# Reshaping a nanobody against a TfoX N-terminal domain

The target is a TfoX N-terminal domain-containing protein from Alphaproteobacteria, and the binder is a 115-residue nanobody. All structures and effects on binding described here come from computer prediction, with no laboratory measurement behind them.

Target sequence: MSDLMETVLIERTRELIPDDNVEQKKMFGSTCFMVNGNMLICASKRGLMARVGKDQEAEALSKPHATPCRPAGRPMPGFIRVEPEGIESDKDLKSWVDLARNYVCALPPKQAKPRKSKSGKARP

Starting nanobody: QVQLQESGGGLVQAGGSLRLSCAVSGITISTYYIYWYRQAPGKQRELVAIILPSGKTIYADSAKGRFTISRDNTKNTVYLQMDNLKPEDTAVYYCNASAGSDKYWGQGTQVTVSS

Residues are numbered sequentially along each chain, not by an antibody scheme.

The starting design lays CDR2 along the target's N-terminal helix. The nanobody's Ile50, Leu52 and Ile58 cover target residues Thr7, Val8 and Glu11, while its framework Leu47 rests on Leu4. Binder Lys56 forms a salt bridge with Glu11, and Ser54 hydrogen-bonds to Glu15. From CDR1, Tyr33 reaches the target's Arg12 and Asp90. Every replacement below is in the nanobody, and the residues it contacts are the target's.

1. The first variant is Ile58→Leu/Ser101→Asp. Ile58 lies against Thr7, Val8 and Glu11, and Ser101 in CDR3 grazes Ser89. According to the prediction, it binds about as well as the starting design, which remains the running best. Asp101 gains a salt bridge to Lys91, but Leu58 loses Glu11, binder Tyr33 loses its hydrogen bond to Asp90, and binder Asp61 nears the like-charged Asp3. Gains and losses may cancel.

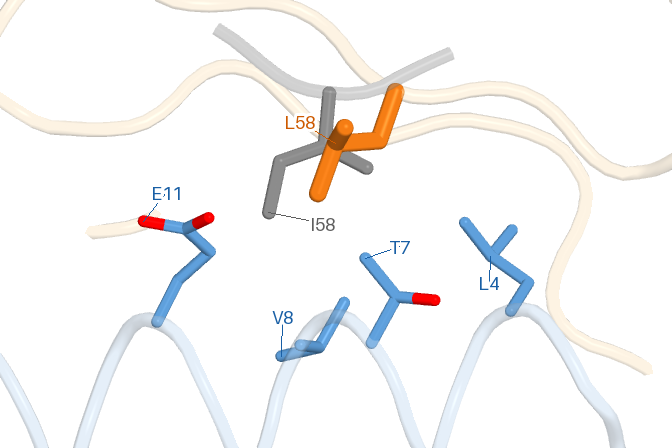
Ile58→Leu beside Leu4, Thr7, Val8 and Glu11, with the old side chain gray, the new one orange and target residues blue. Each close-up shows one of several predicted models, with close polar atoms joined by dashes; only those that persist from model to model count as bonds in the text.

2. In Leu52→Phe/Pro53→Asn, the old leucine touches Glu11 and the proline has no lasting contact. The predicted classification is affinity-enhancing, and this becomes the running best. Phe52 spans Glu11, Arg12 and Glu15, while Asn53 only brushes Glu15. Asp90 trades its hydrogen bond with binder Tyr33 for one with the backbone of binder Gly100. The broad ring probably helps by covering the carbon stems of those long charged side chains, though Asn53 may contribute.

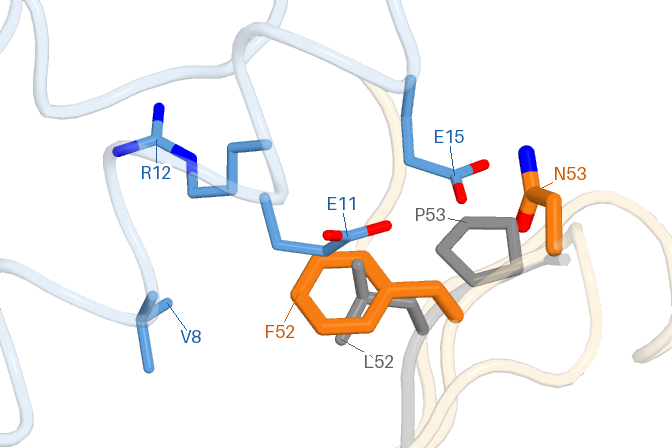
Leu52→Phe/Pro53→Asn near Glu11, Arg12 and Glu15.

3. Tyr33→His/Ile50→Met alters the residue against Arg12 and Asp90 and the one on Val8. This binder is predicted to underperform the running best by a wide margin. The model cannot place it reliably, so there are no new contacts to read. A smaller ring and a more flexible chain may both fit less snugly.

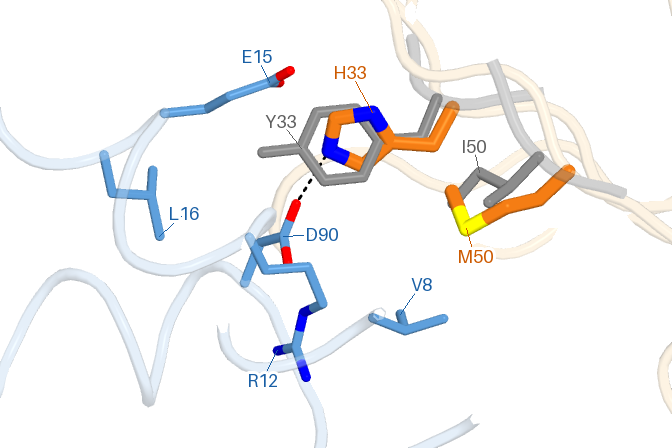
Tyr33→His/Ile50→Met with Val8, Arg12, Glu15 and Asp90.

4. Tyr59→Arg/Ser101→Leu changes two peripheral residues: Tyr59 skims Leu4, and Ser101 skims Ser89 and Lys91. The model estimates that the pair sharply diminishes binding. No dependable complex emerges, and such faint original contacts do not explain why.

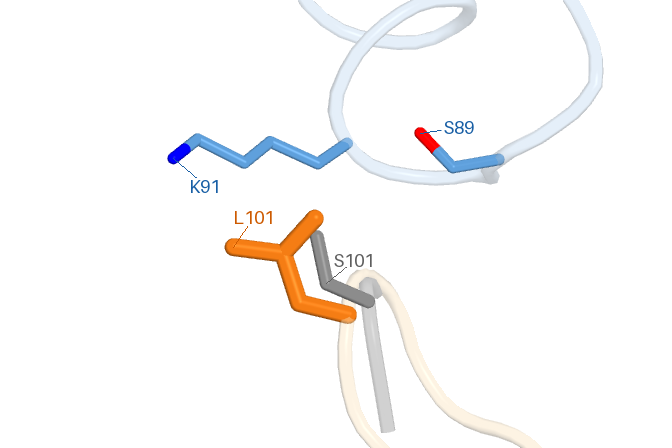
Ser101→Leu by Ser89 and Lys91, overlaid on the earlier design's pose.

5. Ser54→Tyr/Ile58→Ala replaces the hydrogen-bond partner of Glu15 and the side chain covering Thr7, Val8 and Glu11. Set against the running best, the variant is expected to bind much more weakly. Its position on the target is uncertain. Alanine would leave part of the helix uncovered, and tyrosine may crowd the space near Glu15.

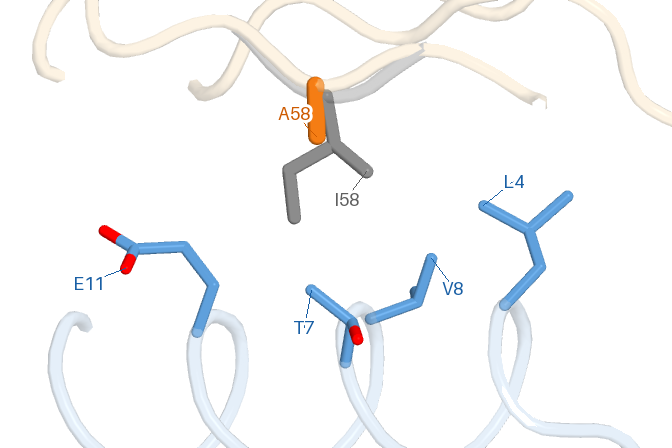
Ile58→Ala near Thr7, Val8 and Glu11, superimposed on the earlier design's pose.

6. Next comes Tyr33→Lys/Gly100→Asp. Tyr33 rests on Arg12 and Asp90, and Gly100 in CDR3 bonds backbone to backbone with Asp90. The prediction has this variant binding better, making it the running best. Lys33 still touches Arg12 and forms salt bridges with both Glu15 and Asp90. The Asp100 backbone bonds to Asp90 and Lys91, and binder Lys103 pairs with Glu88, although binder Ser54 loses its bond to Glu15. A positive charge between two acids is an appealing explanation, but the two replacements cannot be separated here.

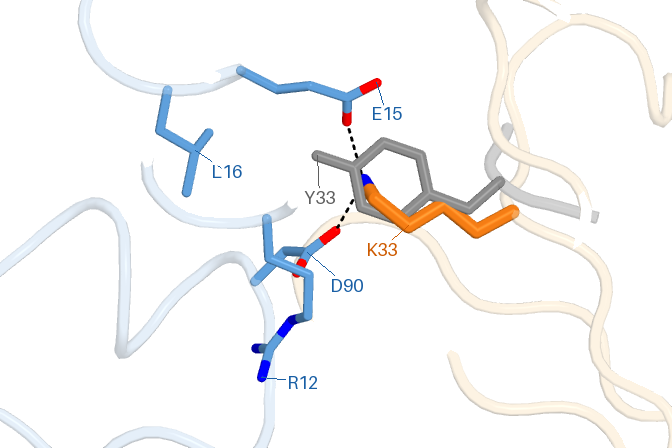
Tyr33→Lys among Arg12, Glu15 and Asp90.

7. Phe52→Leu/Asp100→Gly restores two starting residues, replacing the ring on Glu11, Arg12 and Glu15 and the aspartate bonded to Asp90 and Lys91. The computed verdict is strongly affinity-reducing. Leu52 misses Arg12, and Glu15 loses its salt bridge to binder Lys33 while regaining the bond to binder Ser54. Gly100 keeps both backbone bonds, so the visible damage lies along the N-terminal helix.

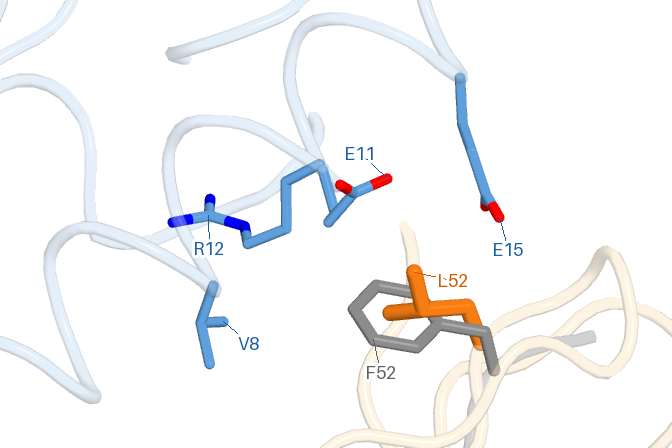
Phe52→Leu beside Glu11, Arg12 and Glu15.

8. Phe52→Thr/Lys103→Glu changes the same ring along with the lysine paired with Glu88. In the model, this binder falls far short of the running best. It finds no convincing placement. Threonine offers much less surface, and a glutamate at 103 would probably repel Glu88.

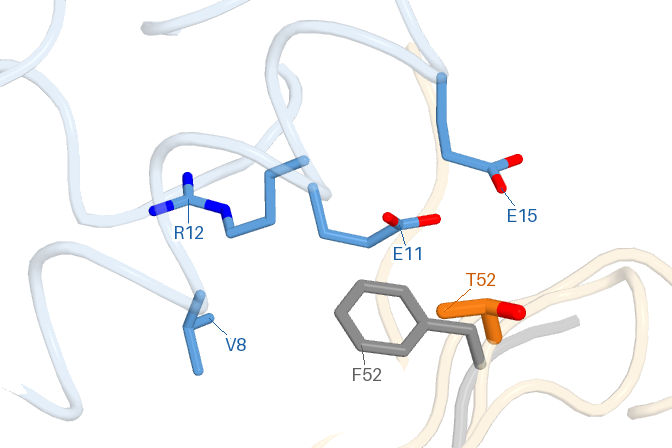
Phe52→Thr facing Val8, Glu11, Arg12 and Glu15.

9. Phe52→His/Asp100→Gln revisits the ring on the helix and the backbone link to Asp90 and Lys91. The estimate is that binding drops steeply. With no trustworthy structure, the cause is unclear, though histidine's smaller, more polar ring may cover the helix poorly.

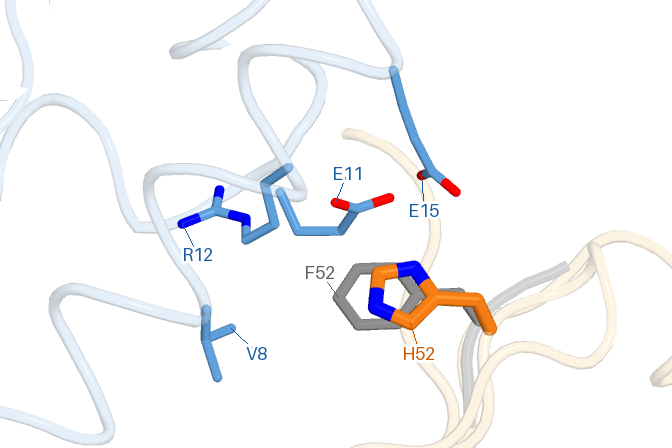
Phe52→His near Glu11, Arg12 and Glu15, laid over the earlier design's pose.

10. In Ser54→Pro/Asp100→Gly, the serine now only grazes Glu15, while the aspartate holds its two backbone bonds. Compared with the running best, the variant is predicted to bind more weakly. Pro54 makes no steady contact, Gly100 bonds only to Asp90, and binder Lys33 slips off Arg12. Proline may distort CDR2, or glycine may loosen CDR3.

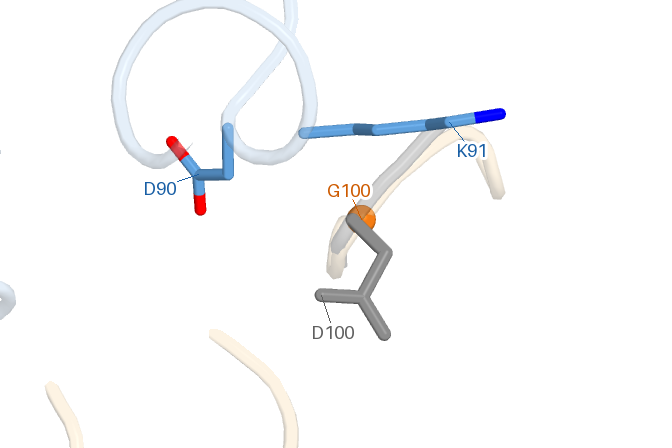
Asp100→Gly next to Asp90 and Lys91.

11. Ile58→Leu/Ser101→Ala makes two conservative changes, where Ile58 now touches Thr7 and Val8, and Ser101 lies against Lys91. According to the prediction, the variant binds better, so it takes over as the running best. Both new residues keep their predecessors' partners. Binder Phe52 leaves Arg12, and binder Asp61 approaches Asp3. These contacts do not explain the gain, although alanine may suit the carbon stem of Lys91 better than serine does.

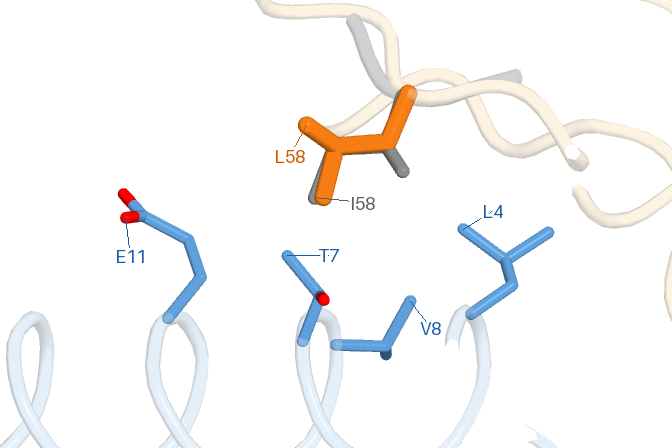
Ile58→Leu alongside Leu4, Thr7, Val8 and Glu11.

12. Lys33→Tyr/Phe52→Leu reverts the lysine bridging Glu15 and Asp90 and the ring that now covers Val8, Glu11 and Glu15. The model classes it as heavily affinity-reducing. Tyr33 hydrogen-bonds to Asp90 but cannot make salt bridges, Leu52 reaches only Glu15, and binder Asp100 loses its backbone bond to Asp90. Weaker charge pairing and thinner packing probably both count.

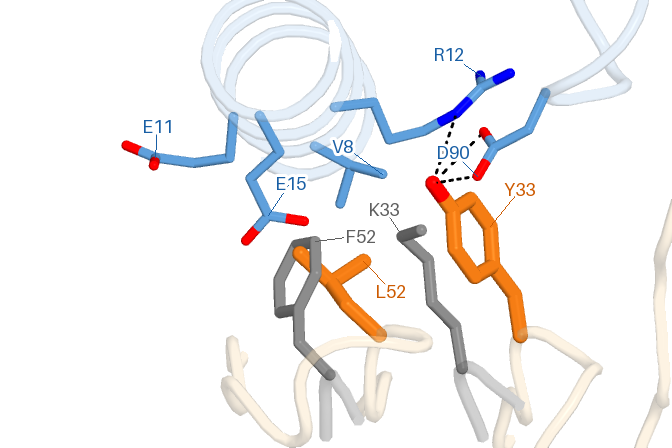
Lys33→Tyr/Phe52→Leu with Val8, Glu11, Arg12, Glu15 and Asp90.

13. Ile50→Leu/Asp100→Gln alters the contact with Val8 and the link to Asp90 and Lys91. This binder is computed to trail the running best by a long way. Leu50 still meets Val8, while Gln100 keeps only the bond to Asp90. The lost Lys91 bond may matter, as may leucine's different branching.

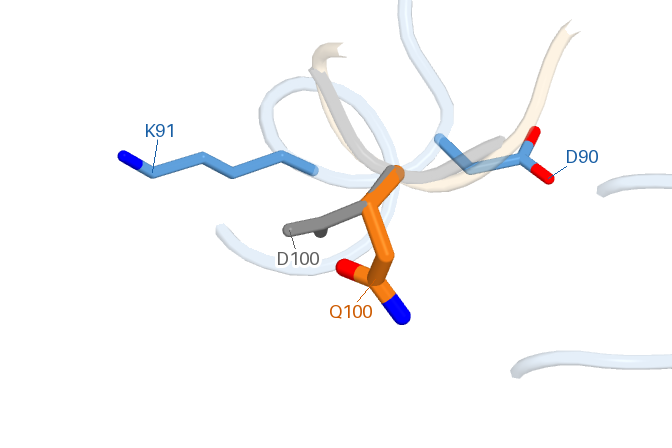
Asp100→Gln beside Asp90 and Lys91.

14. Phe52→Val/Asp100→Phe removes the ring from Val8, Glu11 and Glu15 and puts one at the position bonded to Asp90 and Lys91. The model estimates a large loss of binding. Phe100 keeps both backbone bonds and adds packing against Asp90, Lys91 and Lys94. However, Val52 hardly reaches Glu15, and binder Leu58 loses Val8. Extra contact in CDR3 apparently cannot make up for a poorly covered helix.

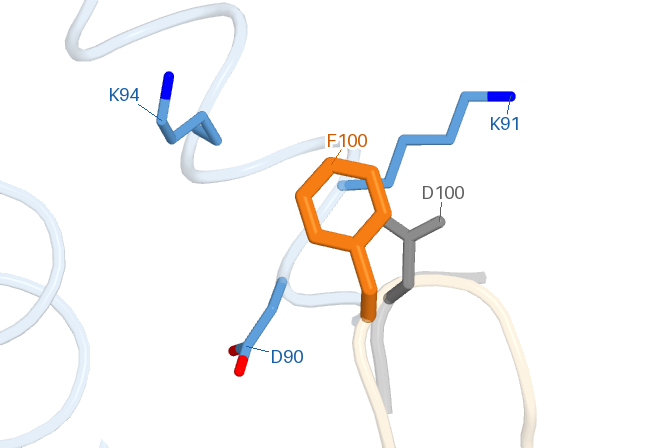
Asp100→Phe near Asp90, Lys91 and Lys94.

15. Phe52→Leu/Asp100→Glu shrinks the side chain on the helix and lengthens the acid beside Asp90 and Lys91. Against the running best, predicted binding is far weaker. Glu100 preserves the charge and both backbone bonds, whereas Leu52 only brushes Glu11 and Glu15. That makes the missing ring the likelier cause.

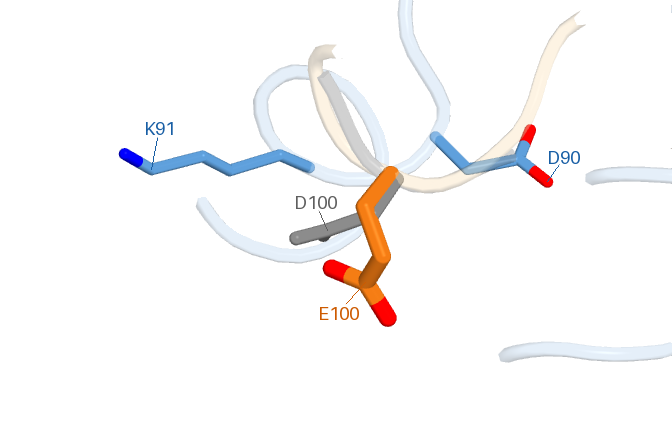
Asp100→Glu with Asp90 and Lys91.

16. Tyr35→Met/Phe52→Tyr changes a CDR1 residue that lightly touches Val8 and Arg12, and adds a hydroxyl to the ring on Val8, Glu11 and Glu15. The prediction has this variant binding much worse. It yields no reliable pose. The hydroxyl may not fit, or Tyr35 may support the binding surface more than its light contacts suggest.

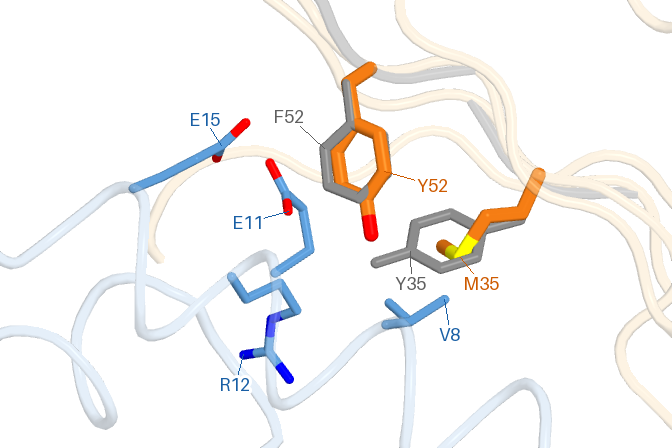
Tyr35→Met/Phe52→Tyr near Val8, Glu11, Arg12 and Glu15, overlaid on the earlier design's pose.

17. Ile50→Met/Phe52→Leu replaces two residues that share Val8. Its computed class is strongly affinity-reducing. Met50 stays on Val8, but Leu52 touches only Glu11 and Glu15. Less complete burial of that valine is a plausible reason.

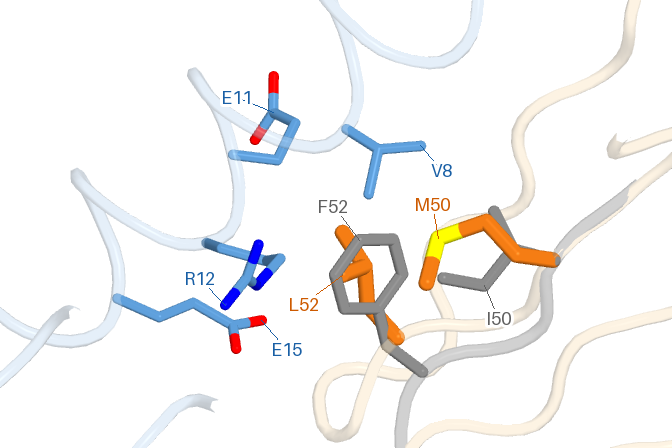
Ile50→Met/Phe52→Leu by Val8, Glu11, Arg12 and Glu15.

18. Phe52→Arg/Asp100→Arg puts positive charges at the position over Val8, Glu11 and Glu15 and the one bonded to Asp90 and Lys91. As modelled, this binder does far worse than the running best, and it has no well-defined placement. Although both sites have acids nearby, the arginines could also meet repulsion from the target's Arg12 and Lys91.

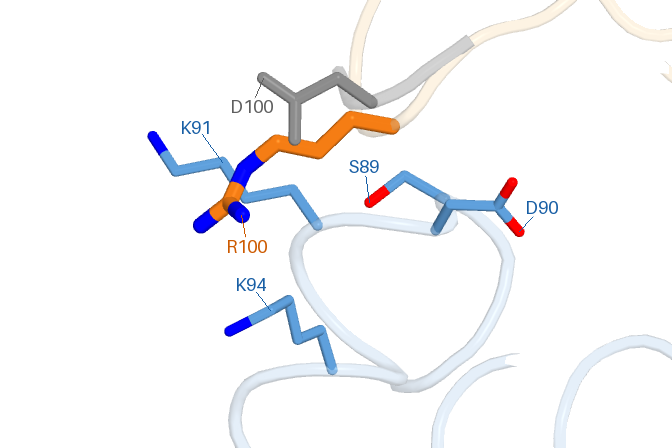
Asp100→Arg near Asp90, Lys91 and Lys94, superimposed on the earlier design's pose.

19. Lys33→Phe/Phe52→His replaces the bridge between Glu15 and Asp90 and the ring over Val8, Glu11 and Glu15. The model estimates that binding is greatly diminished, and it cannot settle on a complex. Phenylalanine cannot pair with the acids, and histidine probably packs less well on the helix.

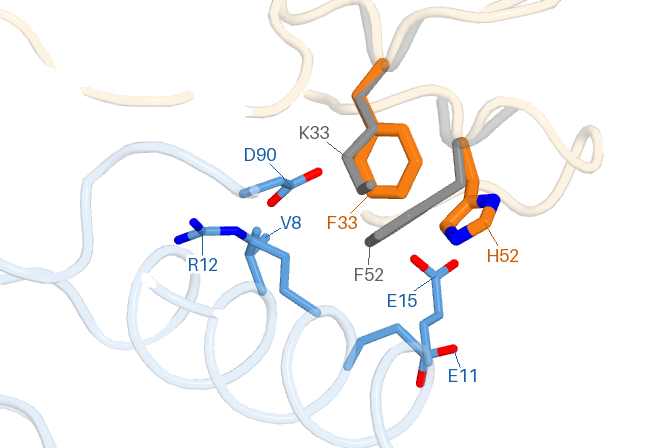
Lys33→Phe/Phe52→His around Val8, Glu11, Glu15 and Asp90, laid over the earlier design's pose.

The best design overall is variant 11, which carries Tyr33→Lys/Leu52→Phe/Pro53→Asn/Ile58→Leu/Gly100→Asp/Ser101→Ala. It is predicted to bind far better than the starting nanobody, with a confidently modelled interface.

Final nanobody: QVQLQESGGGLVQAGGSLRLSCAVSGITISTYKIYWYRQAPGKQRELVAIIFNSGKTLYADSAKGRFTISRDNTKNTVYLQMDNLKPEDTAVYYCNASADADKYWGQGTQVTVSS

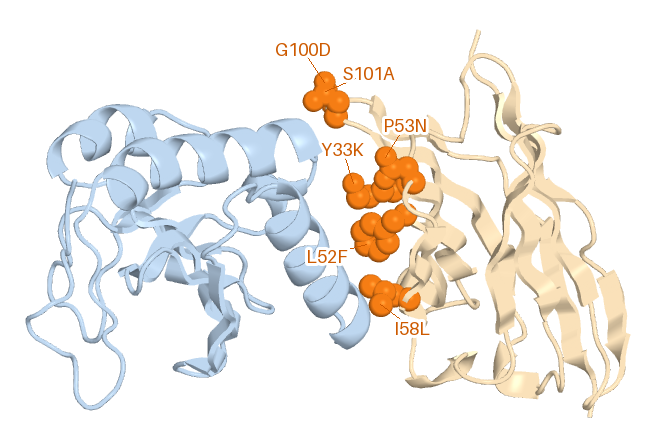
The whole final complex, with the target pale blue, the binder pale orange and side chains that differ from the start shown as orange spheres.

What does this target want? Replacements came in pairs, so preferences at single positions are inferences. The predictions favor a hydrophobic strip along its N-terminal helix: binder Leu47 on Leu4 and Met5, Ile50 on Val8, leucine or isoleucine at 58 on Thr7 and Val8, and phenylalanine at 52 across Val8, Glu11 and Glu15. Every variant that gave up Phe52 is predicted to bind far worse.

Around that strip, they favor binder lysines facing the target's acids: Lys33 between Glu15 and Asp90, Lys56 at Glu11 and Lys103 at Glu88. In CDR3 they favor aspartate at 100, whose listed bonds to Asp90 and Lys91 use only its backbone, and a small alanine at 101 against Lys91. They argue against smaller or more polar side chains at 52, trading Lys33 for an aromatic ring, replacing Ile50, shrinking 58 to alanine, or putting an acid opposite Glu88.